# A helical minibinder against a Burkholderiales RNA-binding protein

The target, an RNA-binding protein from Burkholderiales, or possibly one domain of it: MKTFMLEPRMLTMGGVFYPTGYVFAMFPNLEDADKVGTALQGAGFHSDDIMLLKPEAILDQVSPTVSAIAGPMPSVGSEAATVRQYTQLARQGHCALLVHAASEGSTQRLMEVVHTVPFSMAEKYHFLAMERLH

The starting binder, 92 residues long: SLVEEAIKTLKELKKSISEEKDDAMLKKDQEKVIKAAEKLLSKADKNDHLLRQMFRRLLFKTRNAQSIDQLIDILKRAIESFEEELKKLQNQ

This is the structural model for those sequences.
């Protein structure tokens, strides 16, 4: 499991957080996030495909990718709305895992592990769409 | 289905654009893809939020392509995305 660092490949052309091929899962506390991240390595996920984000990493690196003044661009507003949800949860102390899980099979294995603890939300970033996972 | 129509349309465009593969044609080829995606979006059910999002993102990515190679890659990945969606619908 590695520490998160925002990279250009995780952004849209407009600079908004969109890590295509990843699932962003949020948890109420660091302990549960760490437990899931560790368990994922036993479930076929490589440690390089799992990034841990503490609340400060979310607030310092992810939250700034959205503008408070979104302007008249409503057609792509779901990216910004989702990042604002991450921001609110991070302000409450929630942590995240960013996990590479592009296939349906790997997404299923990921969510099986995520369901072993309380989680706050999970979003899968497809090439053309975002999918809220339950 | 509209997903099948999207796949067919994008494959035809990708083939045509790949055969010419000329950066001087980028703006013209972008316009072809934009028109096709706008037509598909206009056919999408207003309540099919996922499919409508997919067409809108295709439009956004197409408008921002900076080379023919990027446009071809966008089409390739978009086709894969619609093929995954079709597979889900057929396996329900």
């Amino acid at each position: 499991m590695k520490t998160f660092m925002l990279e250009p490949r995780m952004l849209t052309m407009g600079g908004v957080f969109y890590p295509t091929g990843y699932v962003f899962a949020m948890f109420p506390n660091l302990e549960d996030a760490d437990k899931v991240g560790t368990a994922l390595q036993g479930a076929g996920f490589h440690s390089d495909d799992i990034m841990l984000l503490k609340p400060e990493a979310i607030l310092d690196q992810v939250s700034p990718t959205v503008s408070a003044i979104a302007g008249p661009m409503p057609s792509v507003g779901s990216e910004a709305a989702t990042v604002r949800q991450y921001t609110q949860l991070a302000r409450q102390g929630h942590c995240a895992l960013l996990v590479h899980a592009a296939s349906e099979g790997s997404t299923q294995r990921l969510m099986e592990v995520v369901h072993t603890v309380p989680f706050s939300m999970a979003e899968k970033y497809h090439f053309l769409a975002m999918e809220r996972l339950h | 289905s509209l997903v099948e129509e999207a796949i067919k349309t994008l494959k035809e465009l990708k083939k045509s654009i790949s055969e010419e593969k000329d950066d001087a044609m980028l703006k013209k080829d972008q316009e072809k893809v934009i028109k096709a995606a706008e037509k598909l979006l206009s056919k999408a059910d207003k309540n099919d939020h996922l499919l409508r999002q997919m067409f809108r993102r295709l439009l956004f990515k197409t408008r921002n392509a900076q080379s023919i190679d990027q446009l071809i890659d966008i089409l390739k990945r978009a086709i894969e995305s619609f093929e995954e969606e079709l597979k889900k619908l057929q396996n329900q």

The site centered on the target's stretch from His126 to Glu131, where a loop bearing Phe127 and Leu128 ran into a strand. Around it lay the target's Met13, Tyr18, Glu79 and Glu104. The binder met this surface with helices 3 and 4, gathering Met54, Arg57, Lys61, Ser81 and Phe82 around Leu128.

All structures and binding outcomes here are computed predictions, with no experimental measurement behind them. Each trial edited the template, the best design up to that point.

## The binder's face opposite Phe127 to Met130

Trial 1 put serine in place of Ala78, a helix 4 residue that grazed the target's Phe127 and Leu128. The complex was predicted to be far looser than with the template, and no reliable pose emerged. A hydroxyl may be awkward beside nonpolar groups, but such slight contacts did not explain so large a loss.

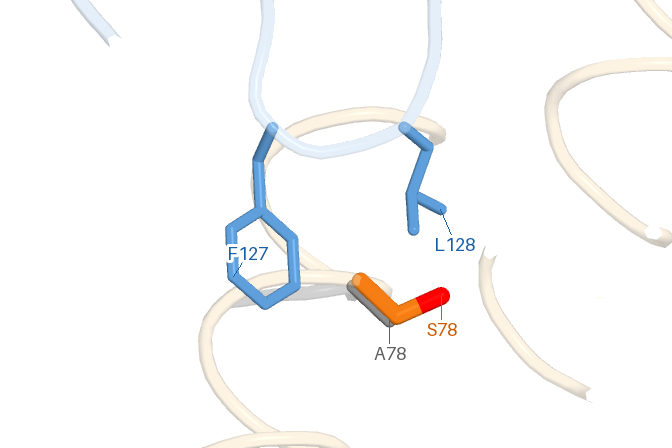
Serine in place of Ala78, overlaid on the template's pose near target Phe127 and Leu128, with the old side chain gray, the new one orange and target residues blue. Only one of the repeated predictions is pictured each time, with dashes for its possible hydrogen bonds; the discussion ignores those that don't recur across predictions.

Trial 2 combined tyrosine in place of Gln53 with valine in place of Ala78. Gln53, on helix 3, had rested on the target's Ala129 and hydrogen-bonded to the backbone of its Met130. The variant showed a large loss in computed affinity and could not be placed with confidence. Either edit might have been responsible.

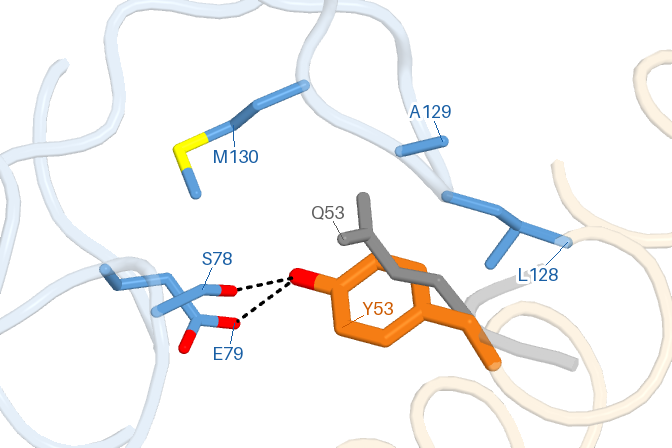
Tyrosine in place of Gln53, with target Ser78, Glu79, Leu128, Ala129 and Met130.

Trial 3 introduced tyrosine in place of Arg56, a helix 3 residue with no lasting target contact. The expected effect on affinity was strongly detrimental, and the pose was uncertain. The contacts offered no explanation.

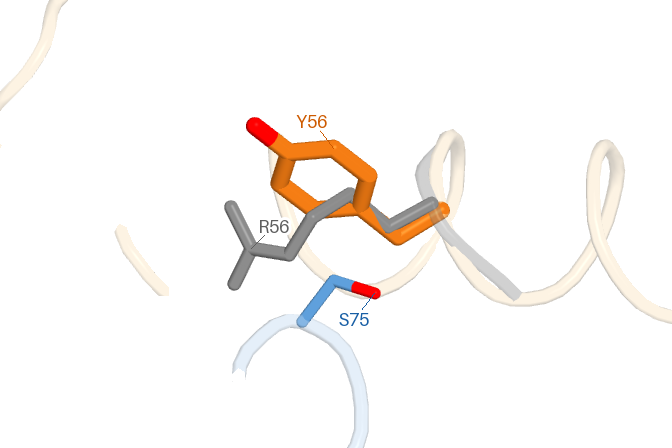
Tyrosine in place of Arg56, overlaid on the template's pose near target Ser75.

Trial 4 tested valine alone in place of Ala78, at the edge of the target's Phe127 and Leu128. The modelled complex was much looser than the template's, with no dependable pose. Valine's branched side chain may have crowded the loop or strained the helix. It could account for trial 2, leaving tyrosine at position 53 unjudged.

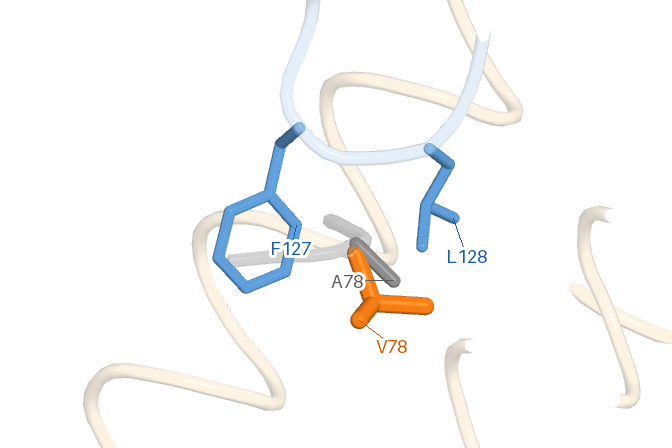
Valine in place of Ala78, with target Phe127 and Leu128.

Trial 5 placed lysine in place of Arg57, which lay against the target's Tyr18 and Leu128 and formed a salt bridge with its Glu79. Predicted affinity fell steeply, and no convincing pose remained. Lysine kept the charge, so arginine's reach and flat, hydrogen-bonding guanidinium group probably mattered too.

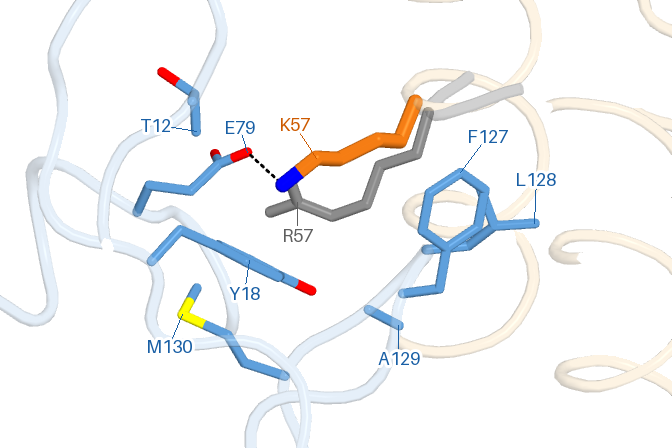
Lysine in place of Arg57, with target residues including Tyr18, Glu79 and Leu128.

## Along helix 3 and across to Ala78

Trial 6 put arginine in place of Phe60, which only brushed the target's Gly14. The predicted effect on affinity was beneficial, and the variant became the template. Arg60 formed a salt bridge with the target's Glu79. The binder's Arg57 also gained a hydrogen bond to the target's Ser78, and its Leu58 settled against Leu128. Trading a little-used ring for a complementary charge apparently seated helix 3 better.

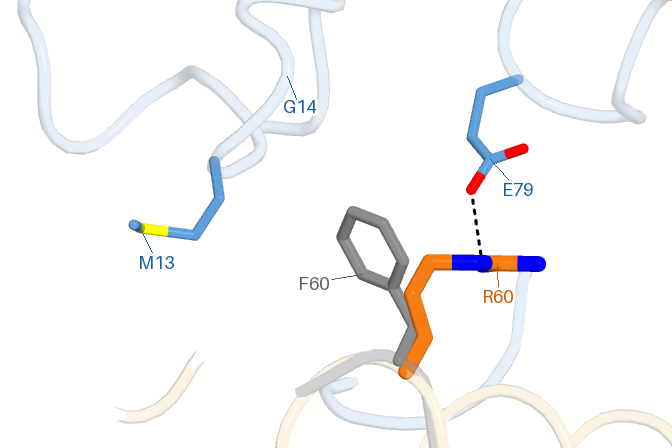
Arginine in place of Phe60, with target Met13, Gly14 and Glu79.

Trial 7 introduced aspartate in place of Ala78, beside the target's Phe127 and Leu128. The complex was predicted to be far looser than with the new template, and its pose was unreliable. Shielding a carboxylate from water against nonpolar side chains was the likely cost.

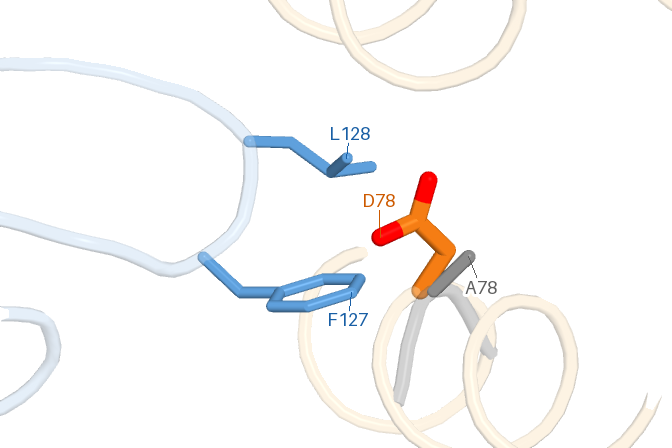
Aspartate in place of Ala78, overlaid on the template's pose near target Phe127 and Leu128.

Trial 8 paired tyrosine in place of Leu50 with methionine in place of Asn64. Leu50 had scarcely reached the target's Ala129, while Asn64 lay against its Met13. The variant gained computed affinity, and both edits joined Arg60 in the template. Tyr50 packed against Ala129 and Glu131, and Met64 kept the Met13 contact. A broader ring on the strand and a nonpolar partner for methionine were both plausible benefits, but the trial could not separate them.

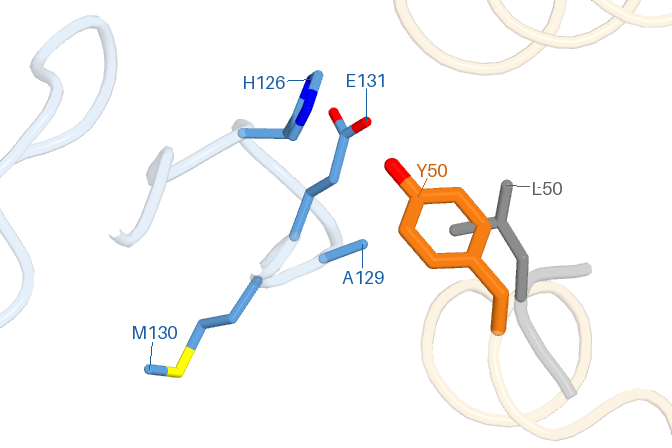
Tyrosine in place of Leu50, with target His126, Ala129, Met130 and Glu131.

## Helix 4, from the loop to the acidic edge

Trial 9 combined serine in place of Ala78, still skimming the target's loop, with arginine in place of Lys88. Lys88 had packed against the target's Glu104 and formed salt bridges with Glu104 and Glu131. Essentially no effect on affinity was expected, and the template stood. Ser78 touched the loop as lightly as alanine had, while Arg88 retained the packing without the bridges. Serine's cost in trial 1 thus depended on context. The stronger template may have absorbed it, although a contribution from Arg88 could not be excluded.

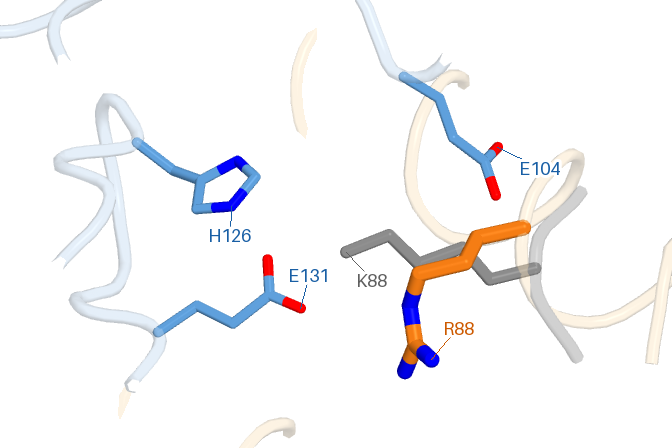
Arginine in place of Lys88, with target Glu104, His126 and Glu131.

Trial 10 put alanine in place of Ser81, which sat against the target's Leu128. The modelled complex was about as tight as the template's, and the edit was not kept. Ala81 made the same contact, suggesting that the hydroxyl contributed little.

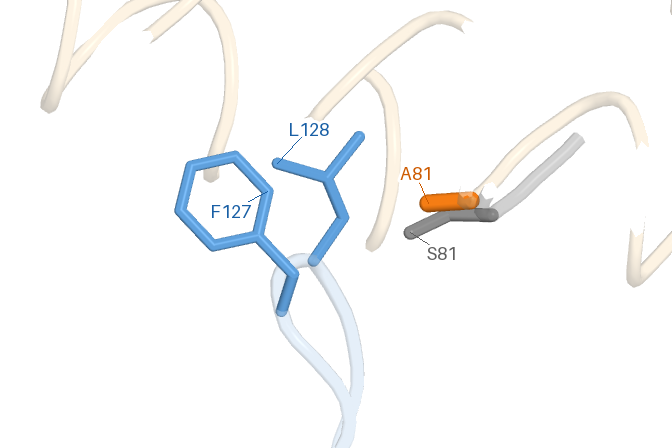
Alanine in place of Ser81, with target Phe127 and Leu128.

Trial 11 joined alanine in place of Met25, which made no steady target contact from helix 2, with aspartate in place of Ser81, next to the target's Leu128. Computed affinity hardly changed, and neither edit was retained. Ala25 stayed clear of the target. Asp81 packed against Phe127 and Leu128 and hydrogen-bonded to their backbone, while the binder's Ile74 and Ala78 gained packing on Phe127 and Leu128, respectively. The new bonds may only have repaid the cost of stripping water from the carboxylate.

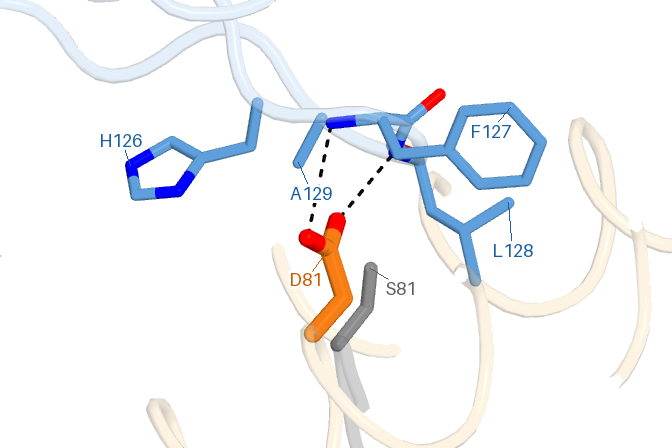
Aspartate in place of Ser81, with target His126, Phe127, Leu128 and Ala129.

## The nonpolar contacts and their rim

Trial 12 introduced phenylalanine in place of Met64, the partner of the target's Met13. No appreciable effect on affinity was predicted, so methionine stayed. The ring reached the target's Met73 as well as Met13, but the added contact, perhaps too peripheral, brought no evident advantage.

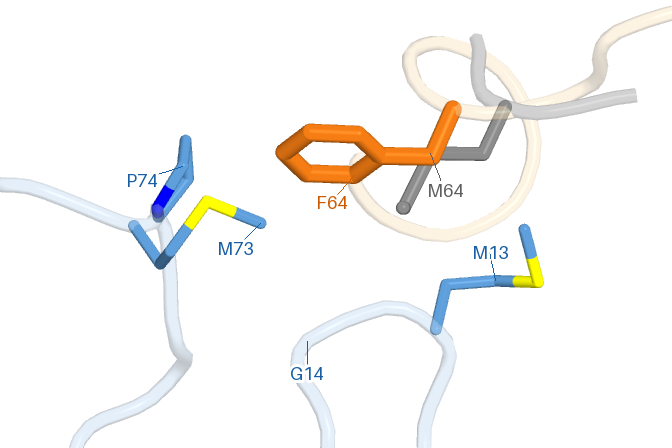
Phenylalanine in place of Met64, with target Met13, Gly14, Met73 and Pro74.

Trial 13 put leucine in place of Ala78, with its light touch on the target's Phe127 and Leu128. The complex was predicted to be much looser than with the template, and no trustworthy pose was found. Leucine is nonpolar and favors helices, so size was the likeliest problem. Together with valine, aspartate and serine, it suggested a space with little room beyond a methyl group.

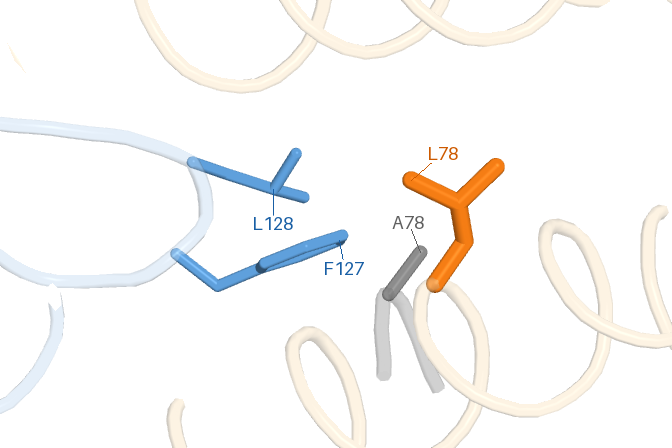
Leucine in place of Ala78, with target Phe127 and Leu128.

Trial 14 tested tryptophan in place of Phe82, which packed against the target's Leu128 from helix 4. The variant lost computed affinity and was set aside. Trp82 still met Leu128 but found no new partner. Its larger ring may have fitted less well among the binder side chains surrounding that leucine.

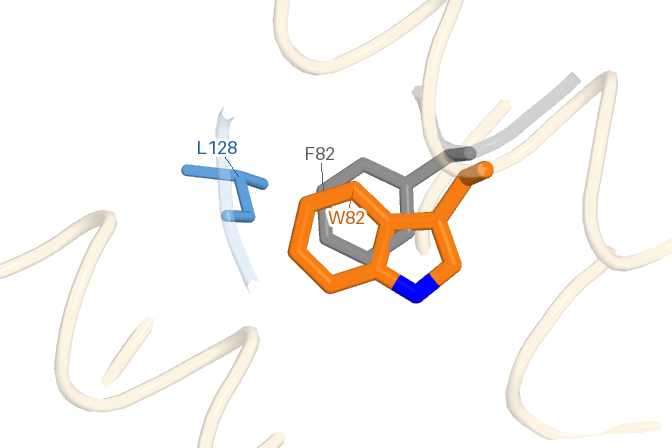
Tryptophan in place of Phe82, with target Leu128.

Trial 15 combined arginine in place of Lys61 with leucine in place of Ile74. Lys61 had lain across the target's Phe127 and Leu128, while Ile74 just reached Phe127. The expected effect on affinity was negligible, and the template was unchanged. Both new residues packed against Phe127, and Arg61 hydrogen-bonded to its backbone but gave up Leu128. Gains and losses may have cancelled.

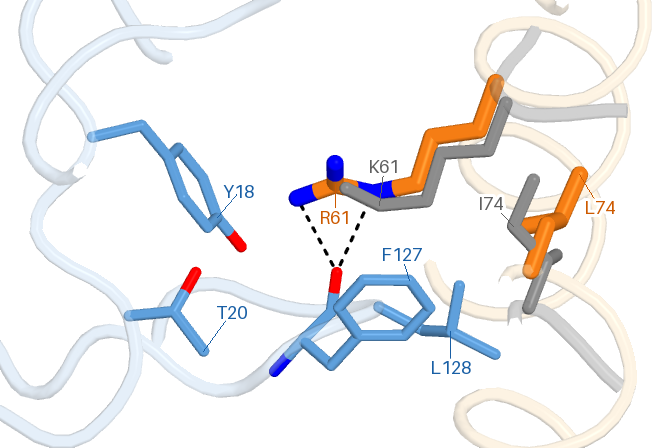
Arginine in place of Lys61 and leucine in place of Ile74, with target Tyr18, Thr20, Phe127 and Leu128.

Trial 16 put aspartate in place of Glu84, whose negative charge lay close to the target's Glu104. The modelled complex was much the same in strength as the template's, and glutamate was retained. The shorter Asp84 had no steady target contact, so any repulsion it relieved was probably weak.

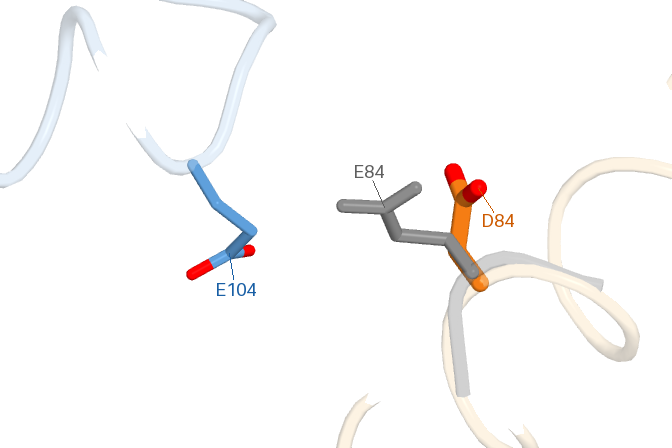
Aspartate in place of Glu84, with target Glu104.

## The strand and the target's glutamates

Trial 17 introduced aspartate in place of Tyr50, which covered the target's Ala129 and Glu131. The variant suffered a large loss in predicted affinity. Asp50 made no lasting contact, the binder's Gln53 lost its hold on Ala129 and Met130, and its Lys88 no longer packed against Glu104. A new hydrogen bond from the binder's Arg57 to the Leu128 backbone did not compensate. Removing the ring and placing an acid near Glu131 probably unsettled this side of the interface.

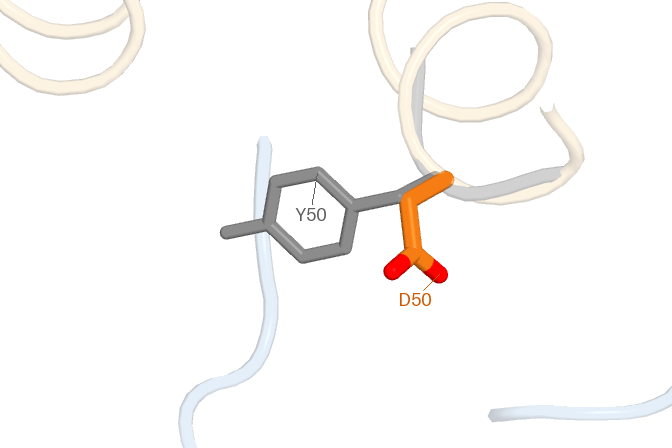
Aspartate in place of Tyr50, with the template overlaid on the new pose and no target residue near enough to draw.

Trial 18 paired lysine in place of Arg57 with aspartate in place of Arg77. Arg57 by then touched the target's Tyr18, Ser78, Glu79, Leu128 and Met130, while Arg77 leaned on its Phe127. The predicted effect on affinity was severely detrimental, leaving no credible pose. This agreed with trial 5, though the share due to Asp77 remained unknown.

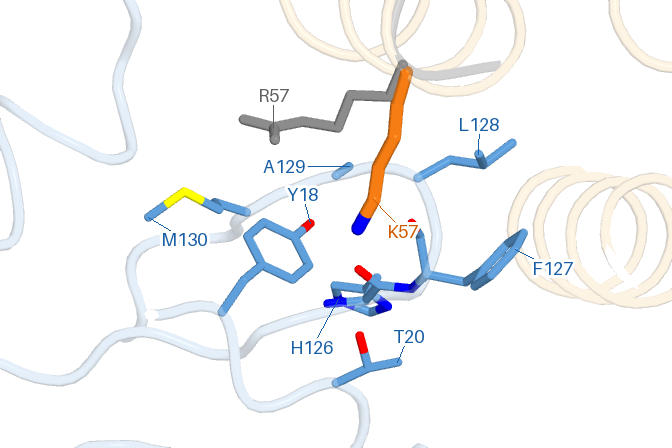
Lysine in place of Arg57, overlaid on the template's pose near target residues including Tyr18, Leu128 and Met130.

Trial 19 combined glutamate in place of Arg57 with isoleucine in place of Lys88, replacing the residues that bridged to the target's Glu79 and to its Glu104 and Glu131. The complex was predicted to be far looser than with the template. Glu57 kept only the Leu128 contact, Ile88 barely reached Glu104, and the binder's Gln53 lost its hydrogen bond to Met130. Poor charge matching was the likely cause, though neither edit was isolated.

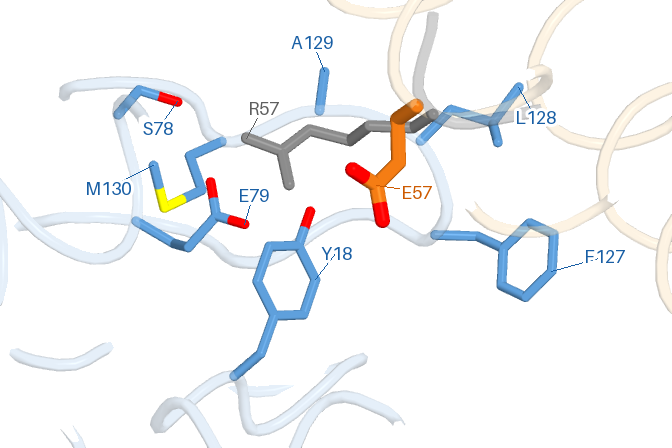
Glutamate in place of Arg57, with target residues including Tyr18, Ser78, Glu79 and Leu128.

## The assembled interface

The best design was the template from trial 8, carrying Tyr50, Arg60 and Met64. It was predicted to bind far better than the starting binder, with a confidently modelled interface.

Its sequence: SLVEEAIKTLKELKKSISEEKDDAMLKKDQEKVIKAAEKLLSKADKNDHYLRQMFRRLLRKTRMAQSIDQLIDILKRAIESFEEELKKLQNQ

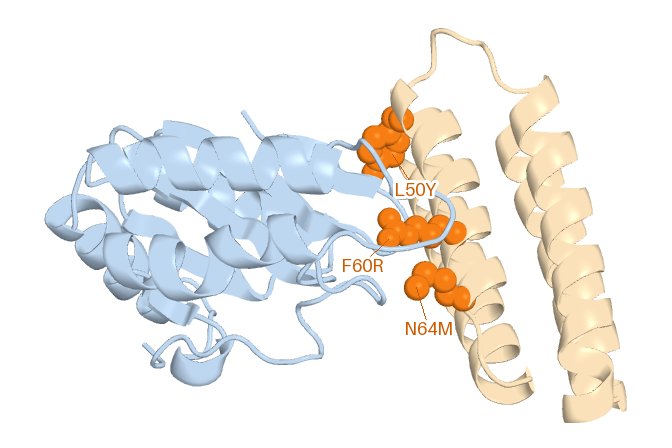
The whole final complex, with the target pale blue, the binder pale orange and side chains that differ from the start as orange spheres.

The predictions favored a binder that enclosed the target's Leu128 with Met54, Arg57, Leu58, Lys61, Ser81 and Phe82, and met its Phe127 with Lys61 and Arg77. Position 57 called for arginine, which combined packing with polar bonds to the target's Ser78 and Glu79. Arginine was also preferred to phenylalanine at position 60, although its salt bridge was not among the final model's steady contacts.

Along the target's strand, the favored arrangement was an aromatic ring at binder position 50, with Gln53 bonding to the backbone and Lys88 facing the glutamates. Methionine or phenylalanine at position 64 suited the target's Met13 about equally, and position 81 accepted serine, alanine or aspartate.

The predictions argued against anything larger than alanine at binder position 78, where even serine was tolerated in only one setting. They also disfavored lysine at 57, aspartate at 50, tyrosine at 56, tryptophan at 82, and removing the positive charges at 57 and 88 together. Extra contacts alone did not reliably raise computed affinity.